Nanobody edits at the GIY-YIG domain of UvrC

The target is the GIY-YIG domain of UvrABC system protein C from Leptospira borgpetersenii serovar Hardjo-bovis.

Target sequence: ISPGCYLWKSRKGEVLYIGKAKNLDKRVRNYLKENHPDIKTRALQKEIFDLDWIATGTEKEALILEATLIKKHNPRFNV

Starting nanobody, numbered sequentially along the chain: QVQLVESGGGLVQAGGSLRLSCAASGRTFSGLRMGWFRQAPGKEREFVAVVVLINGITDYAHSVKGRFTISRDNAKNTVYLQMNSLKPEDTAVYYCAVKLPRSFSEEYDYWGQGTQVTVSS

Modelled complex:
């Protein structure tokens, strides 16, 4: 288990959402639940085609990377 | 680990139809995309079709678009390939593959053993 950032991507390669996790498997399984209770997650689910992951050495590094990636990509699903 | 088992291959005449099935096994299966590839003798393996498991978005190779349909049944961890208007050129071993969501590579993580499809003229 490595900390890091994940990037949900559309079929056309648009970065839809960026987040960080210390357990990618658990976080991704939650995103892939059918009938997810969160409305924003359901909207994201409708467009998901691919996922990228960037591992970091620490959770603090993941937090910093997440902020950097959000600033760079300005994903539609990040507020 | 994920195991993939293809079924439904066989011999069919040109113009006919077949439906392939690919069942995935595993206690906590959570694939991102599942797809079909094929390999004819003396040729490189080629992409046929893919479906995103959570939302049903599909993509197809140009050579099969309009004739083949990929679908999924998430309750059974199974994908299907409906092949209509079959041509002799569709003759190949068909492989099912799955890409897991945490895979860093664009390559598929697990592959089935394949099922033979033979289309006679």
């Amino acid at each position: 288990i490595s900390p890091g950032c994940y990037l949900w991507k559309s079929r056309k390669g648009e970065v839809l959402y960026i987040g960080k996790a210390k357990n990618l498997d658990k976080r991704v399984r939650n995103y892939l639940k059918e009938n997810h209770p969160d409305i924003k997650t359901r909207a994201l689910q409708k467009e998901i085609f691919d996922l990228d992951w960037i591992a970091t050495g620490t959770e603090k590094e993941a937090l910093i990377l997440e902020a950097t990636l959000i600033k760079k990509h300005n994903p539609r699903f990040n507020v | 680990q994920v195991q993939l088992v293809e079924s439904g291959g066989g011999l069919v005449q040109a113009g006919g139809s077949l439906r392939l099935s690919c069942a995935a096994s595993g206690r906590t299966f959570s694939g991102l995309r599942m797809g079909w590839f094929r390999q004819a003798p003396g040729k490189e393996r080629e992409f046929v079709a893919v479906v995103v498991l959570i939302n049903g978005i599909t993509d197809y190779a140009h050579s099969v678009k309009g004739r083949f349909t990929i679908s999924r049944d998430n309750a059974k961890n199974t994908v299907y390939l409906q092949m209509n208007s079959l041509k002799p050129e569709d003759t190949a071993v068909y492989y099912c593959a799955v890409k897991l969501p945490r895979s860093f590579s664009e390559e598929y993580d697990y592959w089935g053993q394949g099922t033979q499809v033979t289309v006679s003229s």

All structures and binding outcomes here are computed, not measured.

1. Carrying Thr58Val and Pro101Ile, the binder is predicted to bind more weakly than the baseline, which for now is the starting design. Binder position 58 hydrogen-bonds to target Arg11 through its backbone, so valine keeps that bond. In CDR3, Pro101 rests against target Val28 and Leu32, whereas isoleucine holds only Val28. Proline's rigid ring may fit this patch better, though either edit could be responsible.

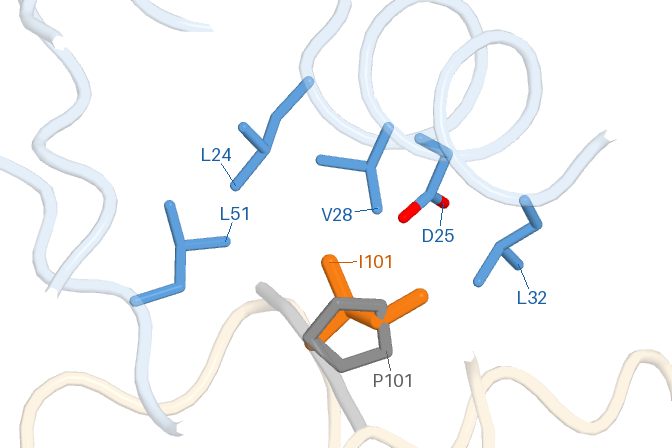
Pro101Ile near target Val28 and Leu32, with the old side chain in gray, the new one in orange and target residues in blue. Here and below, any dashes link polar atoms that lie close in one sampled model; a bond that most other predictions lack is treated as absent in the text.

2. Predicted affinity following Leu32Gln and Lys99Arg turns out far lower. In the baseline, binder Leu32 lies against target Asp50, which binder Lys99 only grazes. The variant cannot be placed reliably on the target, so there are no new contacts to show whether the polar glutamine or the bulkier arginine is the problem.

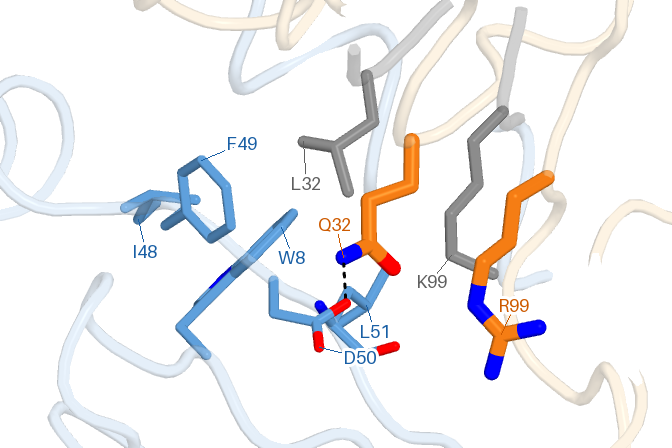
Leu32Gln and Lys99Arg with target Trp8, Phe49, Asp50 and Leu51.

3. The edits here are Arg33Lys and Asn55Leu: modelled binding worsens sharply. Binder Arg33 forms a salt bridge with target Asp50 and a hydrogen bond to the Phe49 backbone, while binder Asn55 bonds to the backbone of target Gln45 and Ile48. No dependable pose emerges for the variant. A leucine side chain cannot form hydrogen bonds, which makes it a plausible suspect, although it is not tested alone.

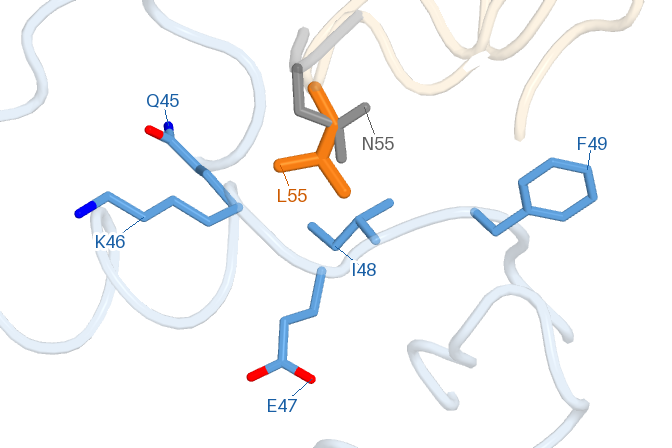
Asn55Leu, laid onto the baseline pose, beside target Gln45, Lys46 and Ile48.

4. Ile57Val with Ser103Leu probably makes a worse binder, going by the prediction. Ile57 in CDR2 sits against target Glu47 and Phe49, but valine, one carbon shorter, only brushes Arg11, Lys46 and Phe49. Binder position 103 trades a faint touch on target Leu51 for packing against Trp53. That gain seems not to make up for the looser fit at 57.

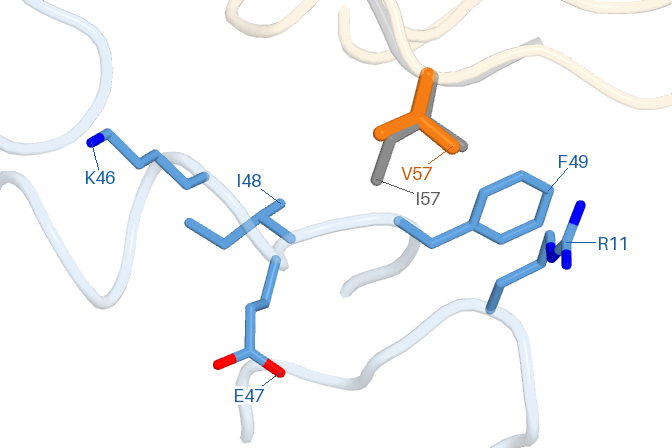
Ile57Val among target Arg11, Lys46, Glu47 and Phe49.

5. Once Ile54Arg is made, the computed interaction is severely undermined. Binder Ile54 nestles against target Leu32, Glu34 and Gln45. Glu34 might look like a partner for arginine, but the variant has no trustworthy bound arrangement. The likely reading is that this spot needs compact hydrophobic packing, which a long, charged side chain supplies poorly.

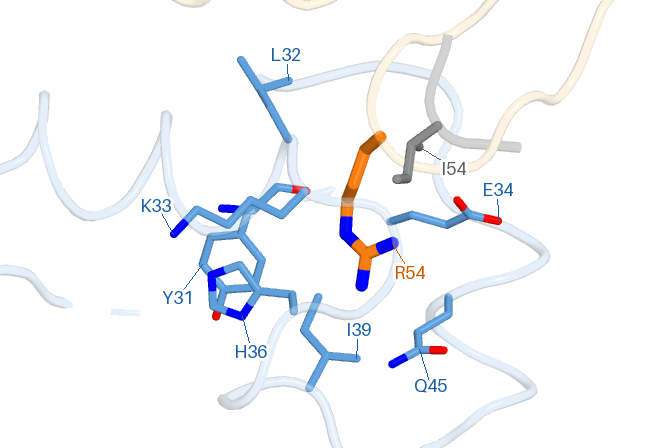
Ile54Arg with target Leu32, Glu34, Gln45 and their neighbours.

6. Should the binder carry Leu32Tyr and Ile57Lys, its affinity is expected to fall. Tyrosine keeps leucine's contact with target Asp50, adds a hydrogen bond to it and reaches Leu51. Lysine still lies along target Glu47 and Phe49, but brings a positive charge close to Arg11. That repulsion, perhaps with the lost packing of binder Arg33 on target Phe49, may outweigh the added hydrogen bonds.

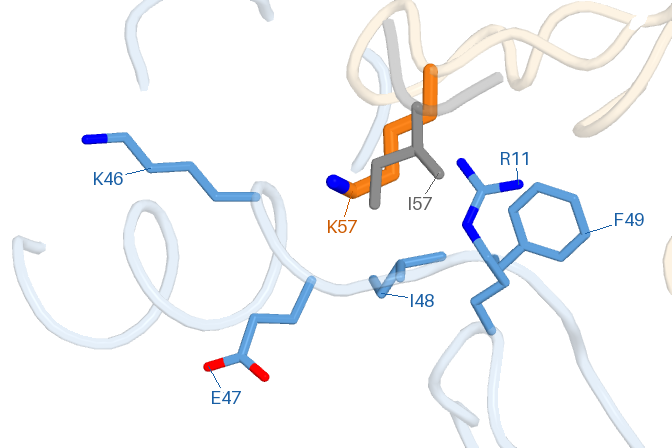
Ile57Lys beside target Arg11, Glu47 and Phe49.

7. Carrying Arg33Val and Asn55Ser, the binder forms a far weaker predicted interaction than the baseline, with no reliable pose. Valine cannot replace arginine's salt bridge to target Asp50. Serine is polar, but may be too short to span the backbone of target Gln45 and Ile48 as asparagine does. Both polar anchors change at once, so the cost cannot be divided between them.

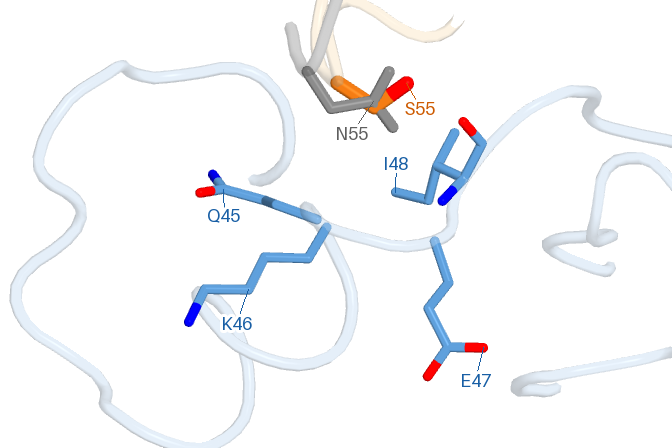
Asn55Ser, superimposed on the baseline pose, with target Gln45 through Ile48.

8. Computed affinity following Val52Ile turns out much lower. Binder Val52 presses against target Phe49, and with just one more carbon the complex is no longer modelled with confidence. This suggests a snug fit with no spare room, where even a conservative edit can be costly.

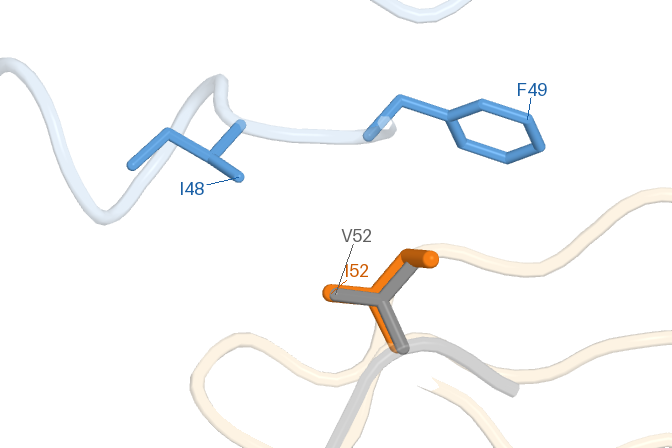
Val52Ile next to target Ile48 and Phe49.

9. The edit here is Ile57Arg: predicted binding worsens. Isoleucine's packing against target Glu47 and Phe49 gives way to glancing contact with Lys46 and Ile48. Binder Asn55 gains a hydrogen bond to the target Lys46 backbone, apparently too little to compensate. This single edit supports the idea that position 57 also contributes to the losses in variants 4 and 6.

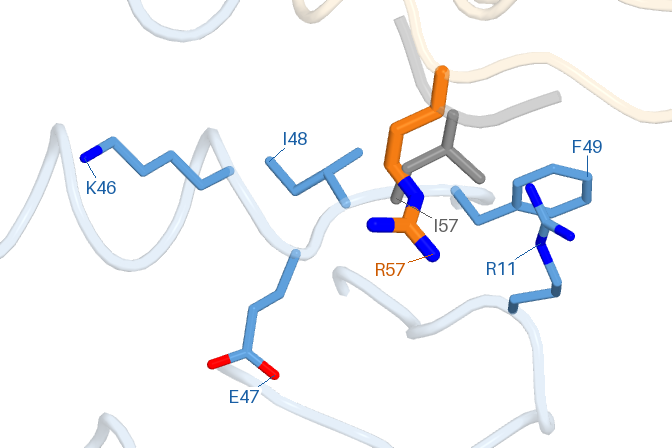
Ile57Arg with target Arg11 and Lys46 through Phe49.

10. Ser30Phe with Arg102Phe probably makes a better binder, going by the prediction. Binder Ser30 hardly reaches target Arg29 and Leu32, while phenylalanine settles against both. At binder position 102, a salt bridge to target Asp25 is exchanged for broad packing across Leu24, Asp25, Val28, Leu51 and Trp53. Covering this largely hydrophobic patch is plausibly worth more than an ion pair that competes with water. Both edits enter the baseline.

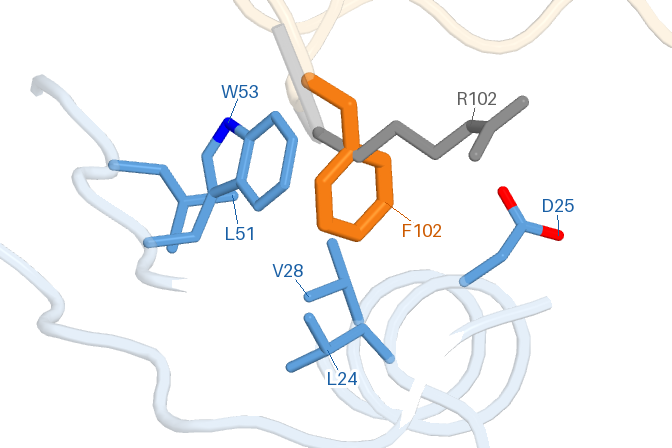
Arg102Phe among target Leu24, Asp25, Val28, Leu51 and Trp53.

11. Once Val52Phe and Phe104Met are made, the modelled interaction is greatly weakened, and the binder's placement becomes uncertain. In the starting design, binder Val52 contacts target Phe49 and binder Phe104 contacts target Trp53. Since isoleucine already appears too large at 52, crowding by phenylalanine is a reasonable inference. Losing the ring at 104 could also contribute.

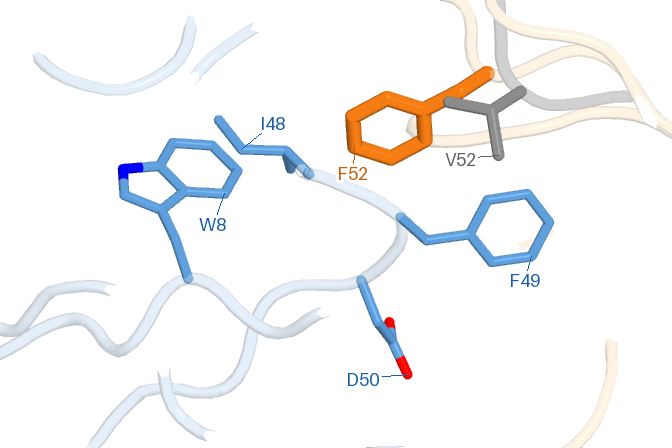
Val52Phe near target Trp8, Ile48, Phe49 and Asp50.

12. Should the binder carry Phe29Tyr, its affinity is expected to rise. Neither residue at this CDR1 position makes lasting contact with the target, so the contacts do not explain the gain. An effect of the added hydroxyl on loop shape is possible but speculative. Tyr29 joins the baseline.

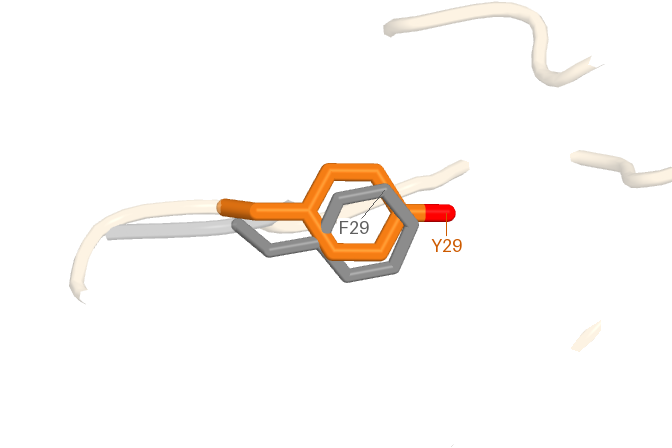
Phe29Tyr, with no target residue near enough to be drawn.

13. Carrying Phe102Arg, the binder is predicted to bind far more weakly than the baseline. Phenylalanine here covers target Ile1, Leu24, Asp25, Val28, Leu51 and Trp53, while arginine retains only Asp25 and Trp53. This reversal isolates one half of variant 10 and points to hydrophobic coverage at binder position 102 as an important source of that gain.

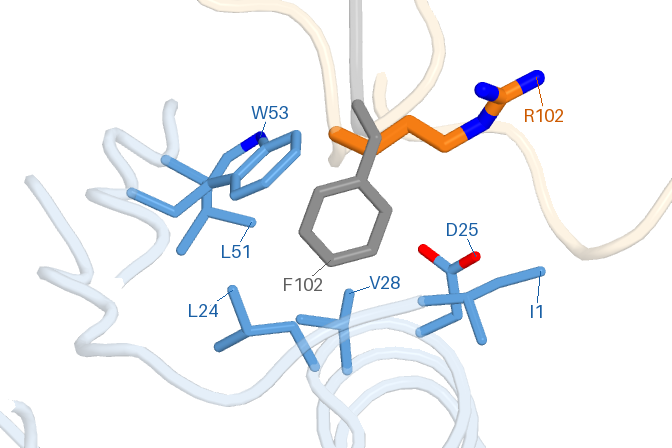
Phe102Arg with target Ile1, Leu24, Asp25, Val28, Leu51 and Trp53.

14. Predicted affinity following Arg33Lys and Phe102Leu turns out higher. Lysine gives up arginine's packing on target Phe49 but keeps the bond to its backbone and the salt bridge with Asp50. Leucine covers less than phenylalanine, holding target Leu24, Asp25 and Trp53. Meanwhile, binder Val50 and Asp59 gain contact with target Phe49, and the backbone of binder Ser103 bonds to target Trp53. The smaller side chains may let their neighbours settle closer, though neither can be credited alone. Both are carried forward, and the tolerance of Lys33 casts further suspicion on Asn55Leu in variant 3.

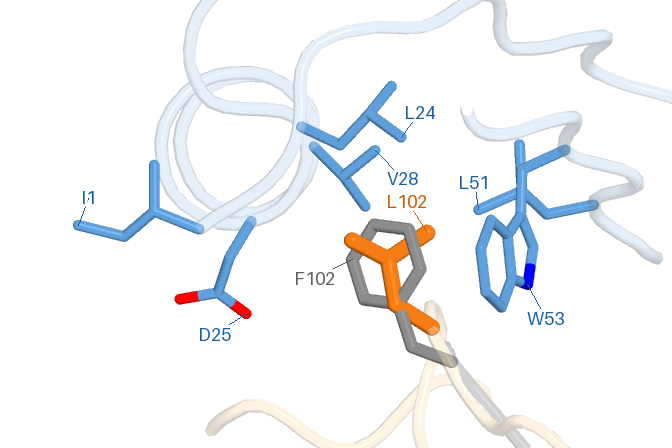
Phe102Leu beside target Leu24, Asp25, Trp53 and nearby residues.

15. The edits here are Phe30Glu and Pro101Phe: computed binding worsens greatly. Glutamate replaces packing on target Arg29 with a salt bridge, and Phe101 adds target Trp8 and Leu51 to proline's contacts with Val28 and Leu32. However, target Glu34 loses both its packing with binder Ile54 and its hydrogen bond to framework Asn74. One possibility is that the bulky ring shifts the binder, buying local contacts at the expense of the overall fit.

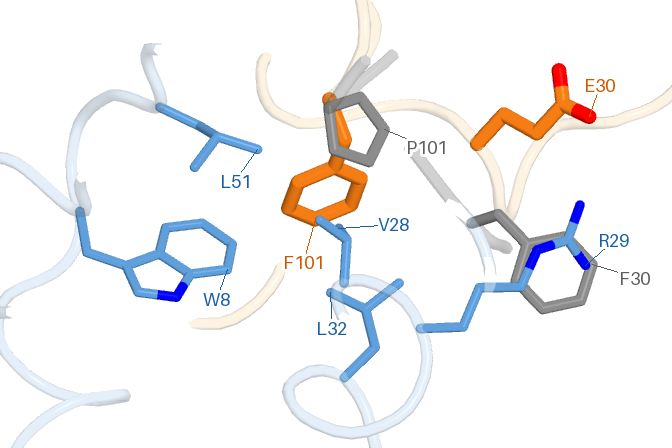
Pro101Phe and Phe30Glu with target Trp8, Val28, Arg29, Leu32 and Leu51.

16. Lys33Arg with Ile57Arg is predicted to make a worse binder. Arg33 recovers its packing on target Phe49, and CDR1 picks up further contacts. Arg57 bonds to the target Lys46 backbone but abandons isoleucine's packing on Arg11, Glu47 and Phe49. Next door, binder Thr58 loses its bond to target Arg11, and binder Asp59 leaves target Phe49. Given variant 9, position 57 is the likelier cause.

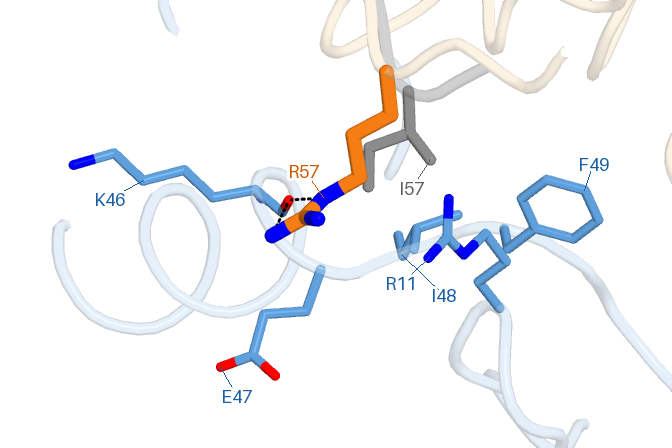
Ile57Arg near target Arg11, Lys46, Glu47 and Phe49.

17. Once Pro101Val and Leu102Arg are made, the predicted interaction is badly undermined. Valine preserves proline's contacts with target Val28 and Leu32. Arginine forms a salt bridge with target Asp25 but leaves Leu24 and Trp53. Elsewhere, binder Lys99 pairs with target Asp50, while binder Lys33 loses its bond to the target Phe49 backbone. The new salt bridges seem a poor trade for hydrophobic coverage, in line with variant 13, although losing proline's rigidity may matter too.

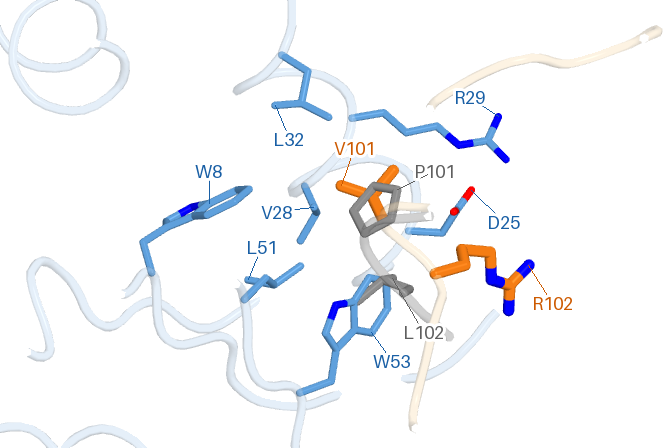
Pro101Val and Leu102Arg with target Asp25, Val28, Leu32 and Trp53.

18. Should the binder carry Phe30Ser and Thr58Gln, its affinity is expected to hold roughly steady. Phenylalanine's packing on target Arg29 shrinks to a light touch on Arg29 and Leu32, and binder position 58 loses its backbone bond to target Arg11. Unless the edits offset each other, neither contact appears essential, which also suggests that position 102 supplies most of the gain in variant 10. The baseline stays as it is.

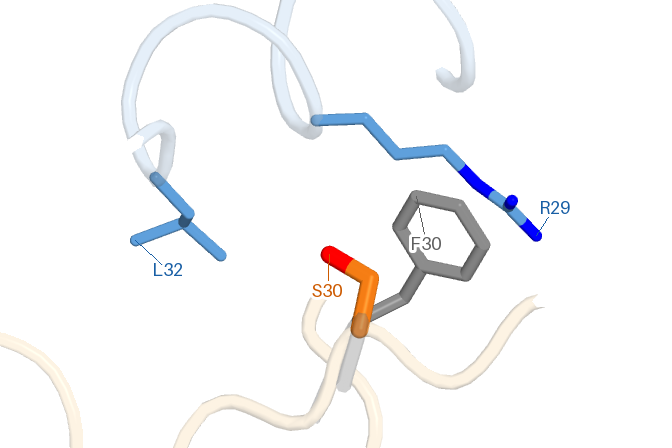
Phe30Ser beside target Arg29 and Leu32.

The best design overall is variant 14, which differs from the start by Phe29Tyr, Ser30Phe, Arg33Lys and Arg102Leu. It is predicted to bind far better than the starting nanobody, and its interface is modelled with confidence.

Final sequence: QVQLVESGGGLVQAGGSLRLSCAASGRTYFGLKMGWFRQAPGKEREFVAVVVLINGITDYAHSVKGRFTISRDNAKNTVYLQMNSLKPEDTAVYYCAVKLPLSFSEEYDYWGQGTQVTVSS

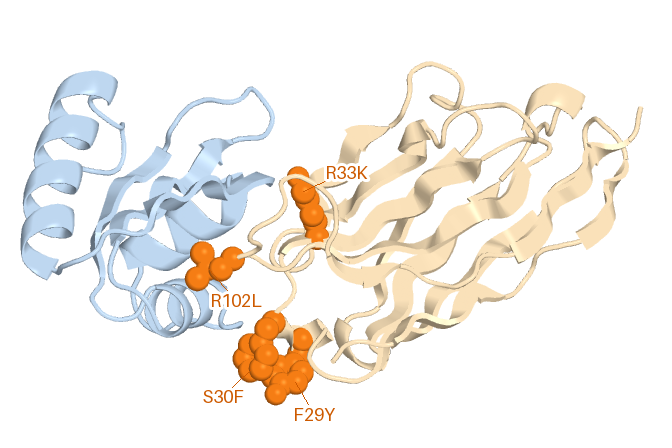
The whole final complex, with the target in pale blue, the binder in pale orange and the side chains that differ from the start as orange spheres.

Against this target, the predictions favor a binder that fits closely around target Phe49 and Asp50 and covers the hydrophobic patch at target Leu24 and Trp53. For the first region, that means a small valine at binder position 52, isoleucines at 54 and 57, an asparagine at 55 to bond with the target backbone, and lysine or arginine at 33 to pair with target Asp50. For the second, it means leucine or phenylalanine at binder position 102, with proline at 101 against target Val28 and Leu32. Tyrosine is favored at binder position 29 for reasons the contacts leave open, while position 30 appears to accept either serine or phenylalanine.

The predictions argue against enlarging binder position 52, putting arginine at 54, 57 or 102, and, on the evidence of paired edits, using valine or lysine at 57 or replacing Leu32, Asn55 or Pro101. They also caution against trading well-fitted hydrophobic packing for an extra salt bridge or hydrogen bond.